The target is a bacterial DUF7455 domain-containing protein.

Target sequence: MVSVTAVETQELKATDRCDACGAQAYVRVTMESGELLFCGHHARANESALREVAVDWDDQTDRIK

Starting antibody Fv, numbered sequentially along each chain: VH: EVQLVQSGAEVKKPGESLKISCKGSGYSGTLSYLAWVRQMPGKGLEWMGMIIPFINIIRYSPSFQGQVTISADKSITTAYLQWSSLKASDTAMYYCARRDLSSDISYEYWGQGTLVTVSS VL: DIVMTQTPLSSPVTLGQPASISCRSSQSLVDSSRNKLLSWLQQRPGQPPRLLIYKVSNRDSGVPDRFSGSGAGTDFTLKISRVEAEDVGVYYCMQDLFGHITFGGGTKVEIK

This is the structural model for those sequences.
């Protein structure tokens, strides 16, 4: 679950693509500068660096099936 | 002090290759959007694309996709813009700009520009 | 695919008088769950662009207080309360959506 406003949807869909490789995204990383989306692999690969700047980390990888 | 220093002016002929650079200093190299912006003579600003060097995310404007290559060196402090085959219409001023991923301030830092002239 | 439209294209102004520049976006920059970042750039003759205003109304460091930004939704305005000779140049609105930049067409401010 991510921060909710009146217009916000939080579920990542099949059209949401990993910013590193283009596969389906399952992780949303929110920063002051904006948002990046990642597949599970690239989220794990970049986690330590991204955690230093993330204000929210929305991991939906439990939905992979 | 944050600085972006671009490589010097280039005079080229059509069909030649070219790689220009933007070197950053005075900040952590890991946490940047680095954008390339074209300004044709007497015209406005056009976004060409950007790179987030530390995770090697590269995005191109649709107008420039397949026309140029954006990259960064292994140290992630220098970004590049490349053409494999220049055209006369590539004559323009090229700027790089930096935005900090951890800040809500927009593209605060701009390079001095690289003038590329392509003529027969 | 946001289109940014600036008016006027040229704004000749008497020294010491105000100037006002409009920017309209093709989509709302503030009706999503997150504010989109609307910025203003100044480009003096022969110089690179310089950030003036970010997040609609915040002046960047070193920008004089005669520059102010306002707006919401699709309509944004840059005002210069008293134009000085050093303010001659072209002004661009800009939005930055996750690394994709869209610029307005520019407004030339000049002394008449």
């Amino acid at each position: 679950m991510v921060s909710v406003t009146a217009v916000e949807t939080q579920e990542l869909k099949a059209t949401d693509r990993c910013d590193a490789c283009g596969a389906q995204a399952y992780v949303r990383v929110t920063m002051e500068s904006g948002e990046l989306l990642f597949c599970g692999h690239h989220a794990r690969a970049n986690e330590s660096a991204l955690r230093e700047v993330a204000v929210d980390w929305d991991d939906q990888t439990d939905r992979i099936k | 002090e944050v600085q972006l220093v671009q490589s010097g002016a280039e005079v080229k002929k059509p069909g030649e290759s070219l790689k220009i650079s933007c070197k950053g200093s005075g900040y952590s190299g890991t946490l940047s959007y680095l954008a390339w912006v074209r300004q044709m003579p007497g015209k406005g600003l056009e976004w060409m694309g950007m790179i987030i060097p530390f995770i090697n995310i590269i995005r191109y404007s649709p107008s420039f996709q397949g026309q140029v290559t954006i990259s960064a060196d292994k140290s992630i402090t220098t970004a590049y813009l490349q053409w494999s085959s220049l055209k006369a219409s590539d004559t323009a001023m090229y700027y790089c700009a930096r935005r900090d991923l951890s800040s809500d301030i927009s593209y605060e830092y701009w390079g001095q520009g690289t003038l590329v002239t392509v003529s027969s | 695919d946001i289109v940014m439209t600036q008016t006027p294209l040229s704004s000749p102004v008497t020294l010491g008088q105000p100037a006002s520049i409009s920017c309209r976006s093709s989509q709302s920059l503030v009706d999503s769950s997150r504010n989109k970042l609307l910025s203003w750039l100044q480009q003096r003759p022969g110089q690179p662009p310089r950030l003036l205003i970010y997040k609609v109304s915040n002046r960047d460091s070193g920008v004089p207080d005669r520059f102010s930004g306002s707006g919401a939704g699709t309509d944004f305005t840059l005002k210069i309360s008293r134009v000085e000779a050093e303010d001659v140049g072209v002004y661009y609105c800009m939005q930055d959506l996750f690394g994709h930049i869209t610029f307005g067409g520019g407004t030339k401010v000049e002394i008449k």

Every structure and every effect on binding described here is a computational prediction rather than a measurement.

Step 1 is the swap VL F98N, and its predicted affinity comes out ahead of the starting design, our first reference. In CDR-L3, Phe98 rests against the target's Gly34 and Glu35, whereas Asn98 hydrogen-bonds to the backbone of Glu35. A small amide may suit this exposed backbone better than an aromatic ring does. The variant becomes the reference.

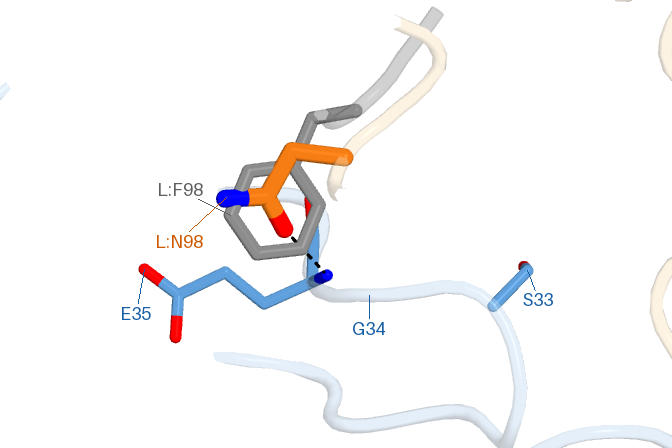
VL F98N beside target Ser33, Gly34 and Glu35, with the old side chain gray, the new one orange and target residues blue. Throughout, dashed lines are the polar contacts of just the one model drawn; some don't hold up in repeat predictions, and the text doesn't count them.

Step 2 makes VH I52L + F54N + L101F. Computationally, this variant binds less favorably than the reference. In CDR-H2, Leu52 only grazes the target's Leu36, where isoleucine sat snugly, and Asn54 gives up the contact with target Ala49. In CDR-H3, Phe101 keeps target Met31 but loses Val53. Thinner hydrophobic packing is a plausible cause, though no single swap can be blamed.

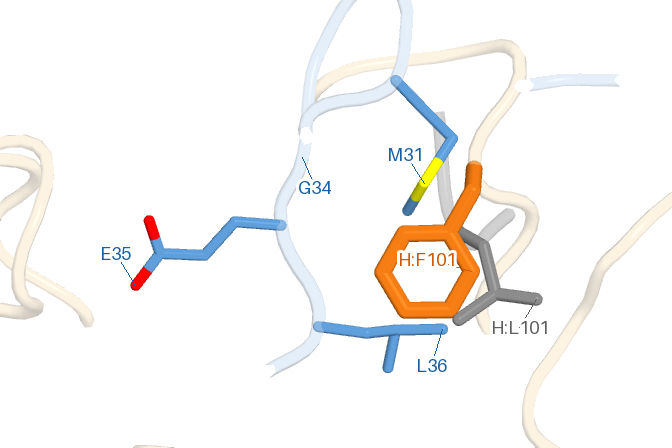
VH L101F near target Met31, Gly34, Glu35 and Leu36, with the old binder laid onto the new pose.

In step 3, the binder with VH R99Q + D104P and VL S32R is predicted to outbind the reference. VL Ser32 had no stable partner, but Arg32 forms a salt bridge with target Glu35 and lies against target Arg28, despite their like charges. VH Pro104 settles against target Glu32, which the similarly charged aspartate only brushed, while VH Gln99 eases away from target Ser33. The pose shifts, and VH Leu101 gains backbone hydrogen bonds to that serine. Better charge matching may contribute, and all three swaps carry forward.

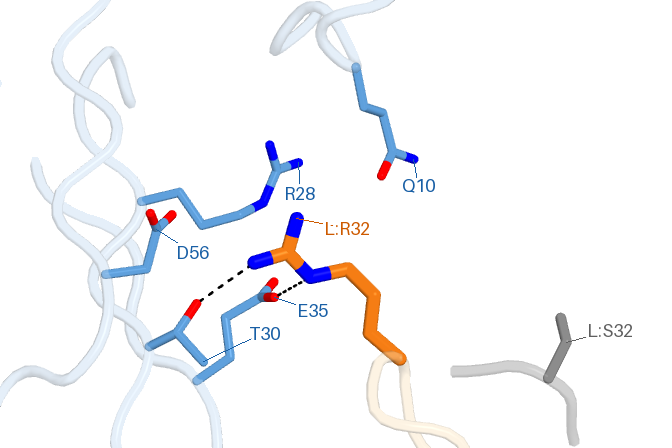
VL S32R near target Arg28, Thr30 and Glu35, with the old binder laid onto the new pose.

For step 4, the calculations indicate that VH L31Y + I55Y + L101F strongly disfavors complex formation. In the reference, VH Leu31 meets target Ala49 and Val53, VH Ile55 meets target Asn46, and VH Leu101 meets target Met31, Ser33 and Val53. The variant cannot be placed reliably, so its contacts are unknown. The aromatic rings may be too bulky for this largely helical surface.

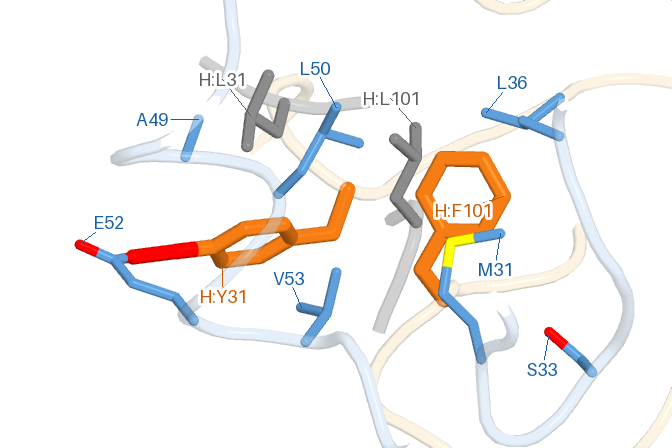
VH L101F and L31Y with target Met31, Ser33, Ala49 and Val53.

Step 5 tries VH I55V + I57M + L101K, and its computed affinity falls far behind the reference. VH Ile55 had touched target Asn46, and VH Ile57 had spanned target Asp19, Ala20, Leu36 and Phe38. No trustworthy pose emerges to show what replaces these contacts. Putting a charged lysine where VH Leu101 meets target Met31 and Val53 could be costly, but that is inference from chemistry alone.

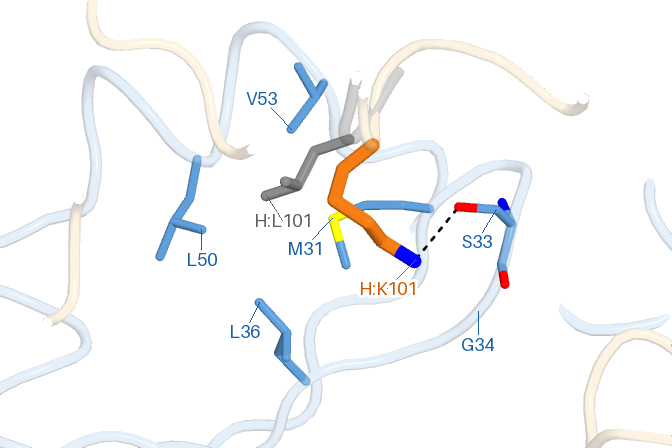
VH L101K with target Met31, Leu36, Leu50 and Val53.

In step 6, the binder carrying VH F54I + S102Q + S103G is modelled as binding far less favorably than the reference. The local changes hardly explain it: Ile54 gains target Ala49, Gln102 keeps target Val53, and position 103 stays peripheral. Elsewhere, VH Leu31 loses target Ala49, VH Ile57 loses target Leu36, and VH Leu101 loses its backbone-to-backbone bond with target Ser33. Perhaps a more flexible CDR-H3 unsettles the fit.

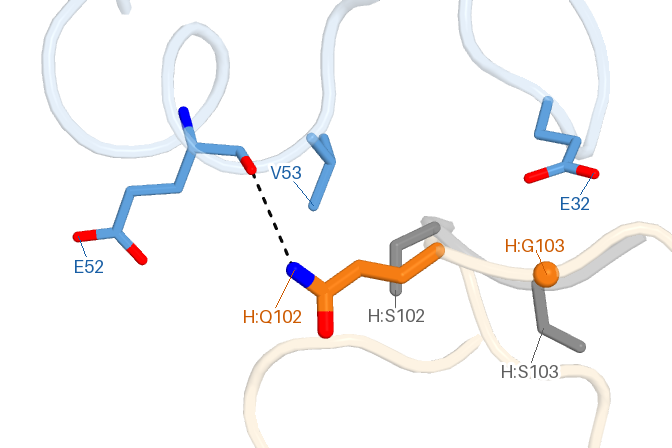
VH S102Q + S103G with target Glu32, Glu52 and Val53.

Step 7 pairs VH Q99L with VL R32S, and the binder is expected to underperform the reference by a wide margin. Leu99 sits more closely against target Ser33 than glutamine did, but VH Tyr33 loses its hold on that residue. VL Ser32 offers target Glu35 a hydrogen bond in place of the salt bridge and no longer reaches target Arg28. The added packing apparently cannot repay these losses.

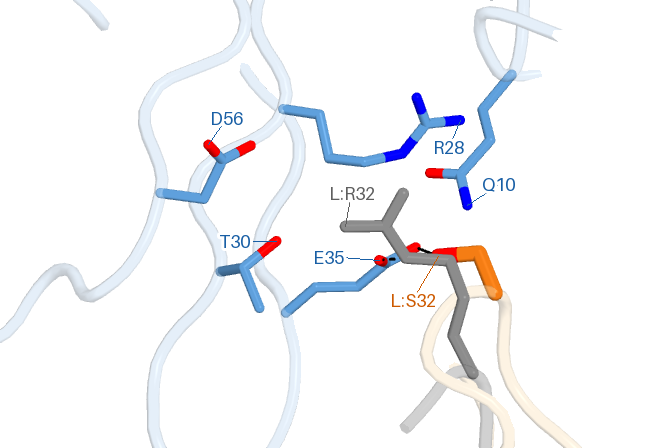
VL R32S with target Arg28, Thr30 and Glu35.

Step 8, VH I57N + R59H + S103K, is calculated to work strongly against complex formation. Asn57 trades isoleucine's broad packing for a hydrogen bond to the backbone of target Asp19, and His59 drops the salt bridge to the same aspartate. Lys103 remains at the margin. Neighboring contacts rearrange, with VH Ile52 leaving target Leu36. This patch seems to prefer a hydrophobic side chain next to a long, positive one.

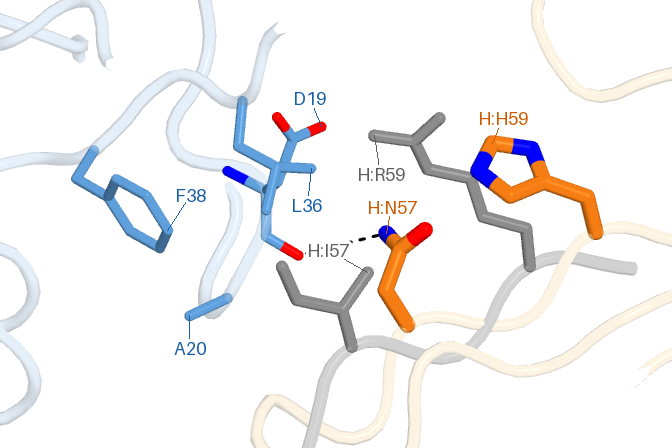
VH I57N + R59H with target Asp19, Ala20, Leu36 and Phe38.

Step 9 introduces VL S33Y + L37R, whose predicted affinity comes out ahead of the reference. Neither CDR-L1 position had a lasting contact before. Tyr33 now lies along target Val4, Thr5, Ala6, Thr30 and Glu35, hydrogen-bonds to the last two, and makes a backbone hydrogen bond to target Ser3. Arg37 reaches the backbone of target Ser33. VL Arg32 also gains bonds to the target backbone at Val7 and Glu8, and VH Pro104 picks up target Val2. Drawing the target's N-terminal stretch into the interface probably explains the gain, and both swaps join the reference.

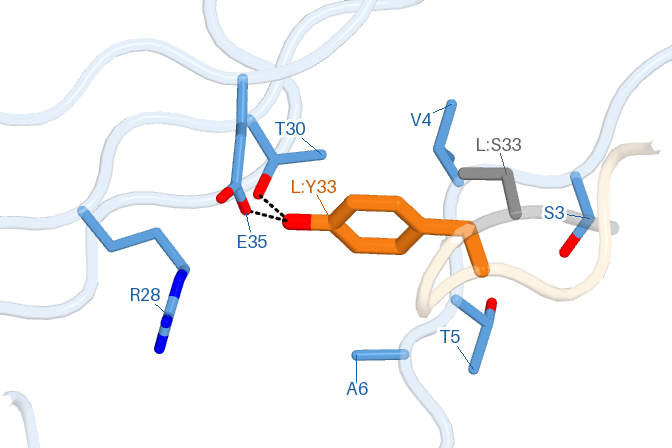
VL S33Y with target Ser3, Val4, Thr5, Ala6, Thr30 and Glu35.

Step 10 makes VH Y33R + L101G + S103R. Computationally, it binds much less favorably than the reference. Arg33 loses tyrosine's hydrogen bond and packing with target Ser33, and Arg103 finds no partner. Gly101 has no side chain to offer target Met31 and Val53, and its backbone bonds to target Ser33 go too. The pose shifts, as might be expected when central contacts are stripped away.

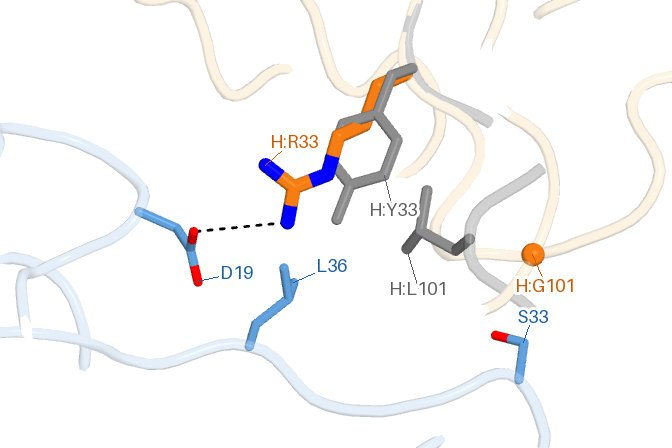
VH L101G and Y33R near target Asp19, Ser33 and Leu36, with the old binder laid onto the new pose.

In step 11, the binder with VH S103F and VL N35K is predicted to trail the reference badly. Phe103, like the serine before it, only skims target Glu32 and Ser33. The clearer change is at VL position 35, where asparagine nestled against target Val2 and Ser3 and bonded to the Ser3 backbone, and lysine does neither. A short amide may fit this spot better, although the swaps are not tested separately.

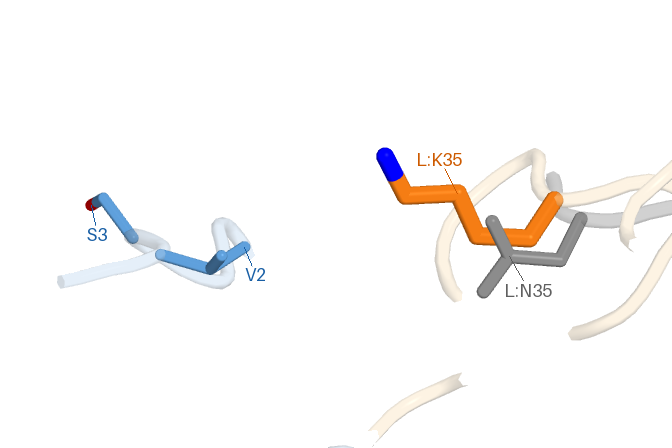
VL N35K with target Val2 and Ser3.

For step 12, the calculations indicate that VH Q99L + L101M with VL K55I greatly disfavors the complex. Leu99 and Ile55 keep roughly the contacts of their predecessors. Met101 retains target Met31 but loses target Val53 and the backbone-to-backbone bond with target Ser33. VH Tyr33 also lets go of that serine, and VL Tyr33 loses its bond to target Thr30. Contacts gained elsewhere do not appear to compensate.

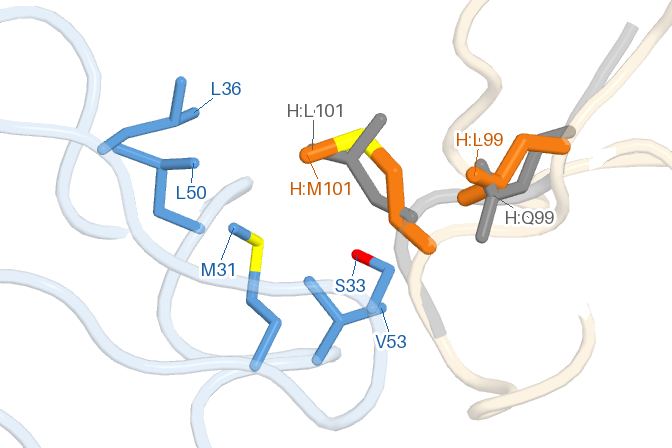
VH L101M and Q99L with target Met31, Ser33 and Val53.

Step 13 combines VH S103T with VL R32D + R37L, and its modelled affinity lands far behind the reference. Asp32 loses all of arginine's contacts, plausibly because target Glu35 now faces a like charge. Leu37 cannot supply the side-chain hydrogen bond to the backbone of target Ser33. The pose shifts, and although Thr103 gains a backbone hydrogen bond to that serine, VH Pro104 comes away from target Val2 and Glu32.

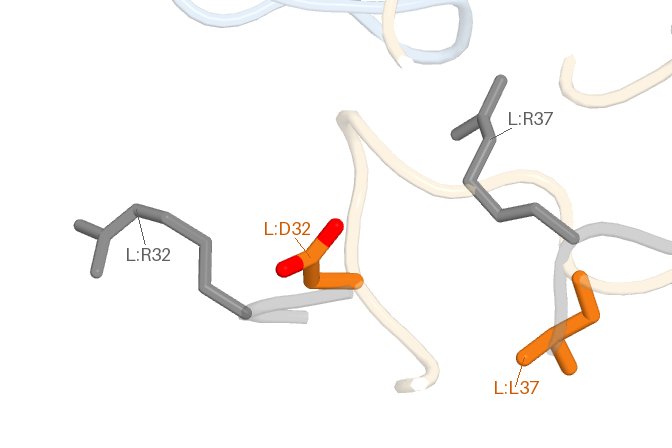
VL R32D + R37L, with the old binder laid onto the new pose and no target residue close enough to draw.

In step 14, the binder carrying VL R34G is computed to bind comparably to the reference, which stays unchanged. Glycine gives up arginine's contact with target Val7. Also lost are VH Pro104's contact with target Val2 and the backbone bonds from VL Arg32 and Tyr33 to target Val7 and Ser3. These particular N-terminal contacts therefore seem to contribute little.

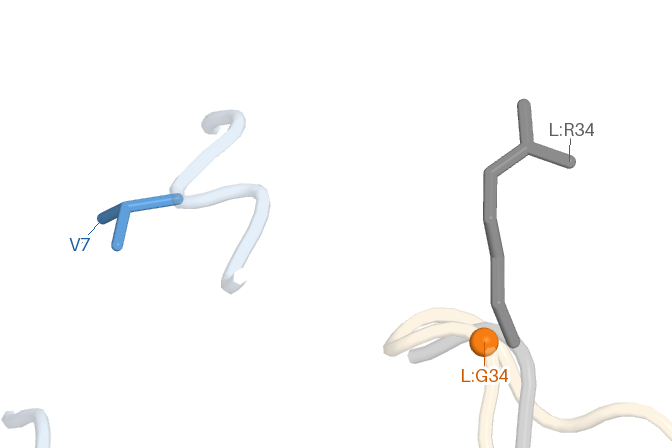
VL R34G with target Val7.

Step 15 pairs VH R59Y with VL R32W, and the binder is expected to underperform the reference. Tyr59 still touches and hydrogen-bonds to target Asp19, but without the charge pairing. Trp32 merely brushes target Thr5, Ala6 and Val7, abandoning the salt bridge with target Glu35. Both swaps remove a positive partner for an acidic residue, which may be why the rings fall short.

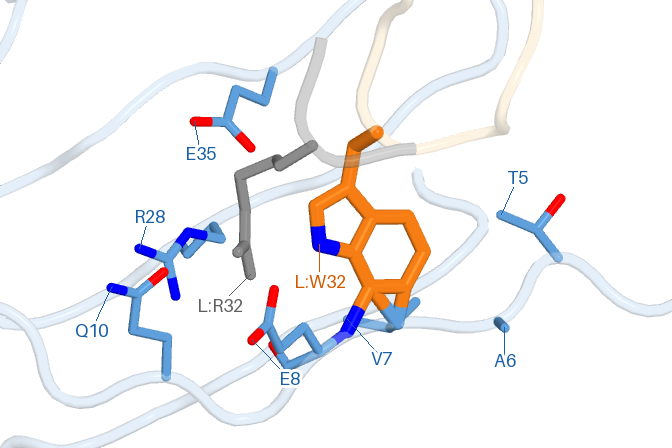
VL R32W with target Thr5, Ala6, Val7, Arg28 and Glu35.

Step 16, VH Y33N with VL Y33F + R34L, is calculated to make complex formation far less favorable. VH Asn33 no longer reaches target Ser33. VL Phe33, lacking the hydroxyl, loses the hydrogen bonds to target Thr30 and Glu35 and keeps only its packing against Thr30, while Leu34 leaves target Val7. VL Arg32 finds new partners in target Thr30 and Asp56, but these seem a poor exchange for what the tyrosines provided.

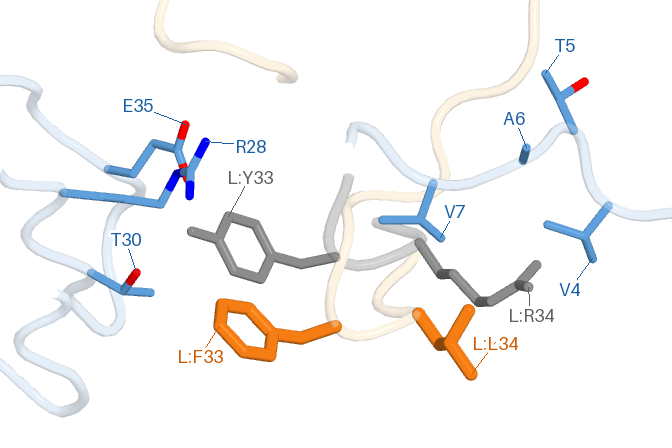
VL Y33F + R34L with target Val4, Thr5, Ala6, Val7, Thr30 and Glu35.

Step 17 tries VH Y33N with VL R34M, and its predicted affinity comes out behind the reference. Asn33 again loses target Ser33, and Met34 loses target Val7. Since glycine is tolerated at VL position 34, the missing VH tyrosine is the likelier cause. The drop is milder than in step 16, hinting that VL Tyr33's hydroxyl matters too, though the variants also differ at position 34.

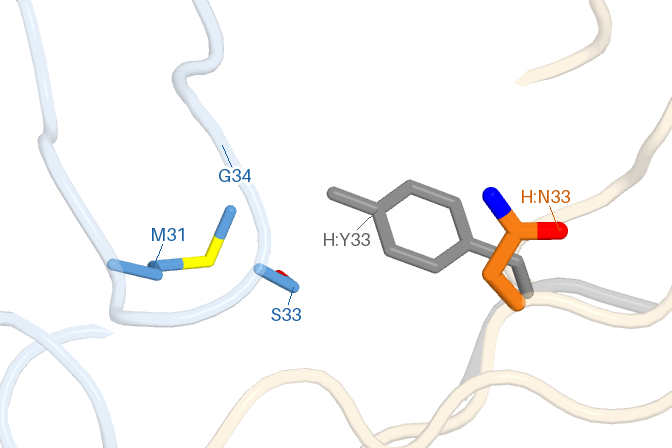
VH Y33N with target Met31, Ser33 and Gly34.

Step 18 makes VH S28K. Computationally, it binds about as well as the reference, and the swap is not kept. Neither serine nor lysine at this CDR-H1 position engages the target consistently, so the added charge presumably has little to act on.

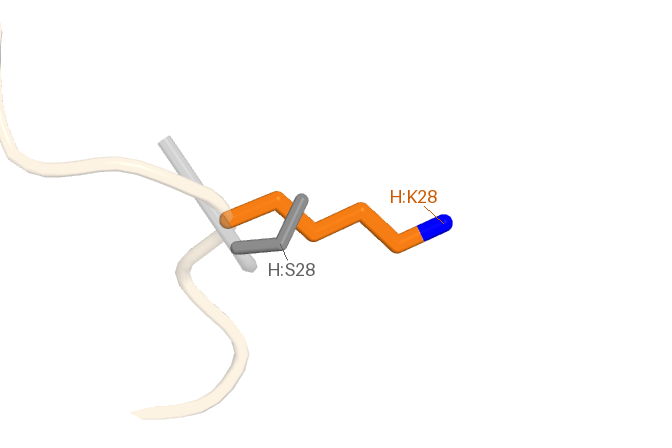
VH S28K, with no target residue close enough to draw.

The best design overall is the one from step 9, carrying VH R99Q + D104P and VL S32R + S33Y + L37R + F98N. It is predicted to bind far better than the starting design, with moderate confidence in the modelled interface.

Final sequence: VH: EVQLVQSGAEVKKPGESLKISCKGSGYSGTLSYLAWVRQMPGKGLEWMGMIIPFINIIRYSPSFQGQVTISADKSITTAYLQWSSLKASDTAMYYCARQDLSSPISYEYWGQGTLVTVSS VL: DIVMTQTPLSSPVTLGQPASISCRSSQSLVDRYRNKRLSWLQQRPGQPPRLLIYKVSNRDSGVPDRFSGSGAGTDFTLKISRVEAEDVGVYYCMQDLNGHITFGGGTKVEIK

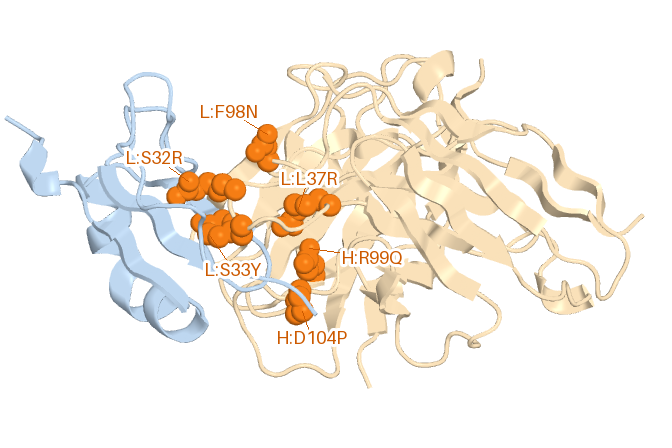
The whole final complex, with the target pale blue, the binder pale orange and side chains that differ from the start as orange spheres.

Against this target, the predictions favor aliphatic side chains on the heavy-chain side of the interface. VH Leu101 covers target Met31 and Val53 while its backbone bonds to target Ser33. VH Leu31, Ile52, Ile55 and Ile57 cover the target's helix and the strand bearing Leu36 and Phe38. Alongside them, the favored design has a tyrosine at VH 33 to hold target Ser33, a proline at VH 104 against target Glu32, and arginines at VH 59 and VL 32 to pair with target Asp19 and Glu35.

On the light chain, the predictions favor hydrogen-bonding side chains: Tyr33 linking the target's N-terminal stretch to its Thr30 and Glu35, and Asn35 and Arg37 reaching the target backbone. VL Asn98 helps when introduced, although its contact does not persist in the final model. VH 28 and VL 34 each tolerate the one swap tested there alone.

The changes to avoid are those that remove the salt-bridging arginines, replace either Tyr33, crowd the hydrophobic patch with aromatic rings, or make it polar. Every variant that replaces VH Leu101, whether with phenylalanine, lysine, glycine or methionine, is predicted to bind worse. Because these swaps all come in combinations, the predictions support the overall pattern more firmly than any one residue: close aliphatic packing, hydrogen bonds around target Ser33, and positive partners for target Asp19 and Glu35.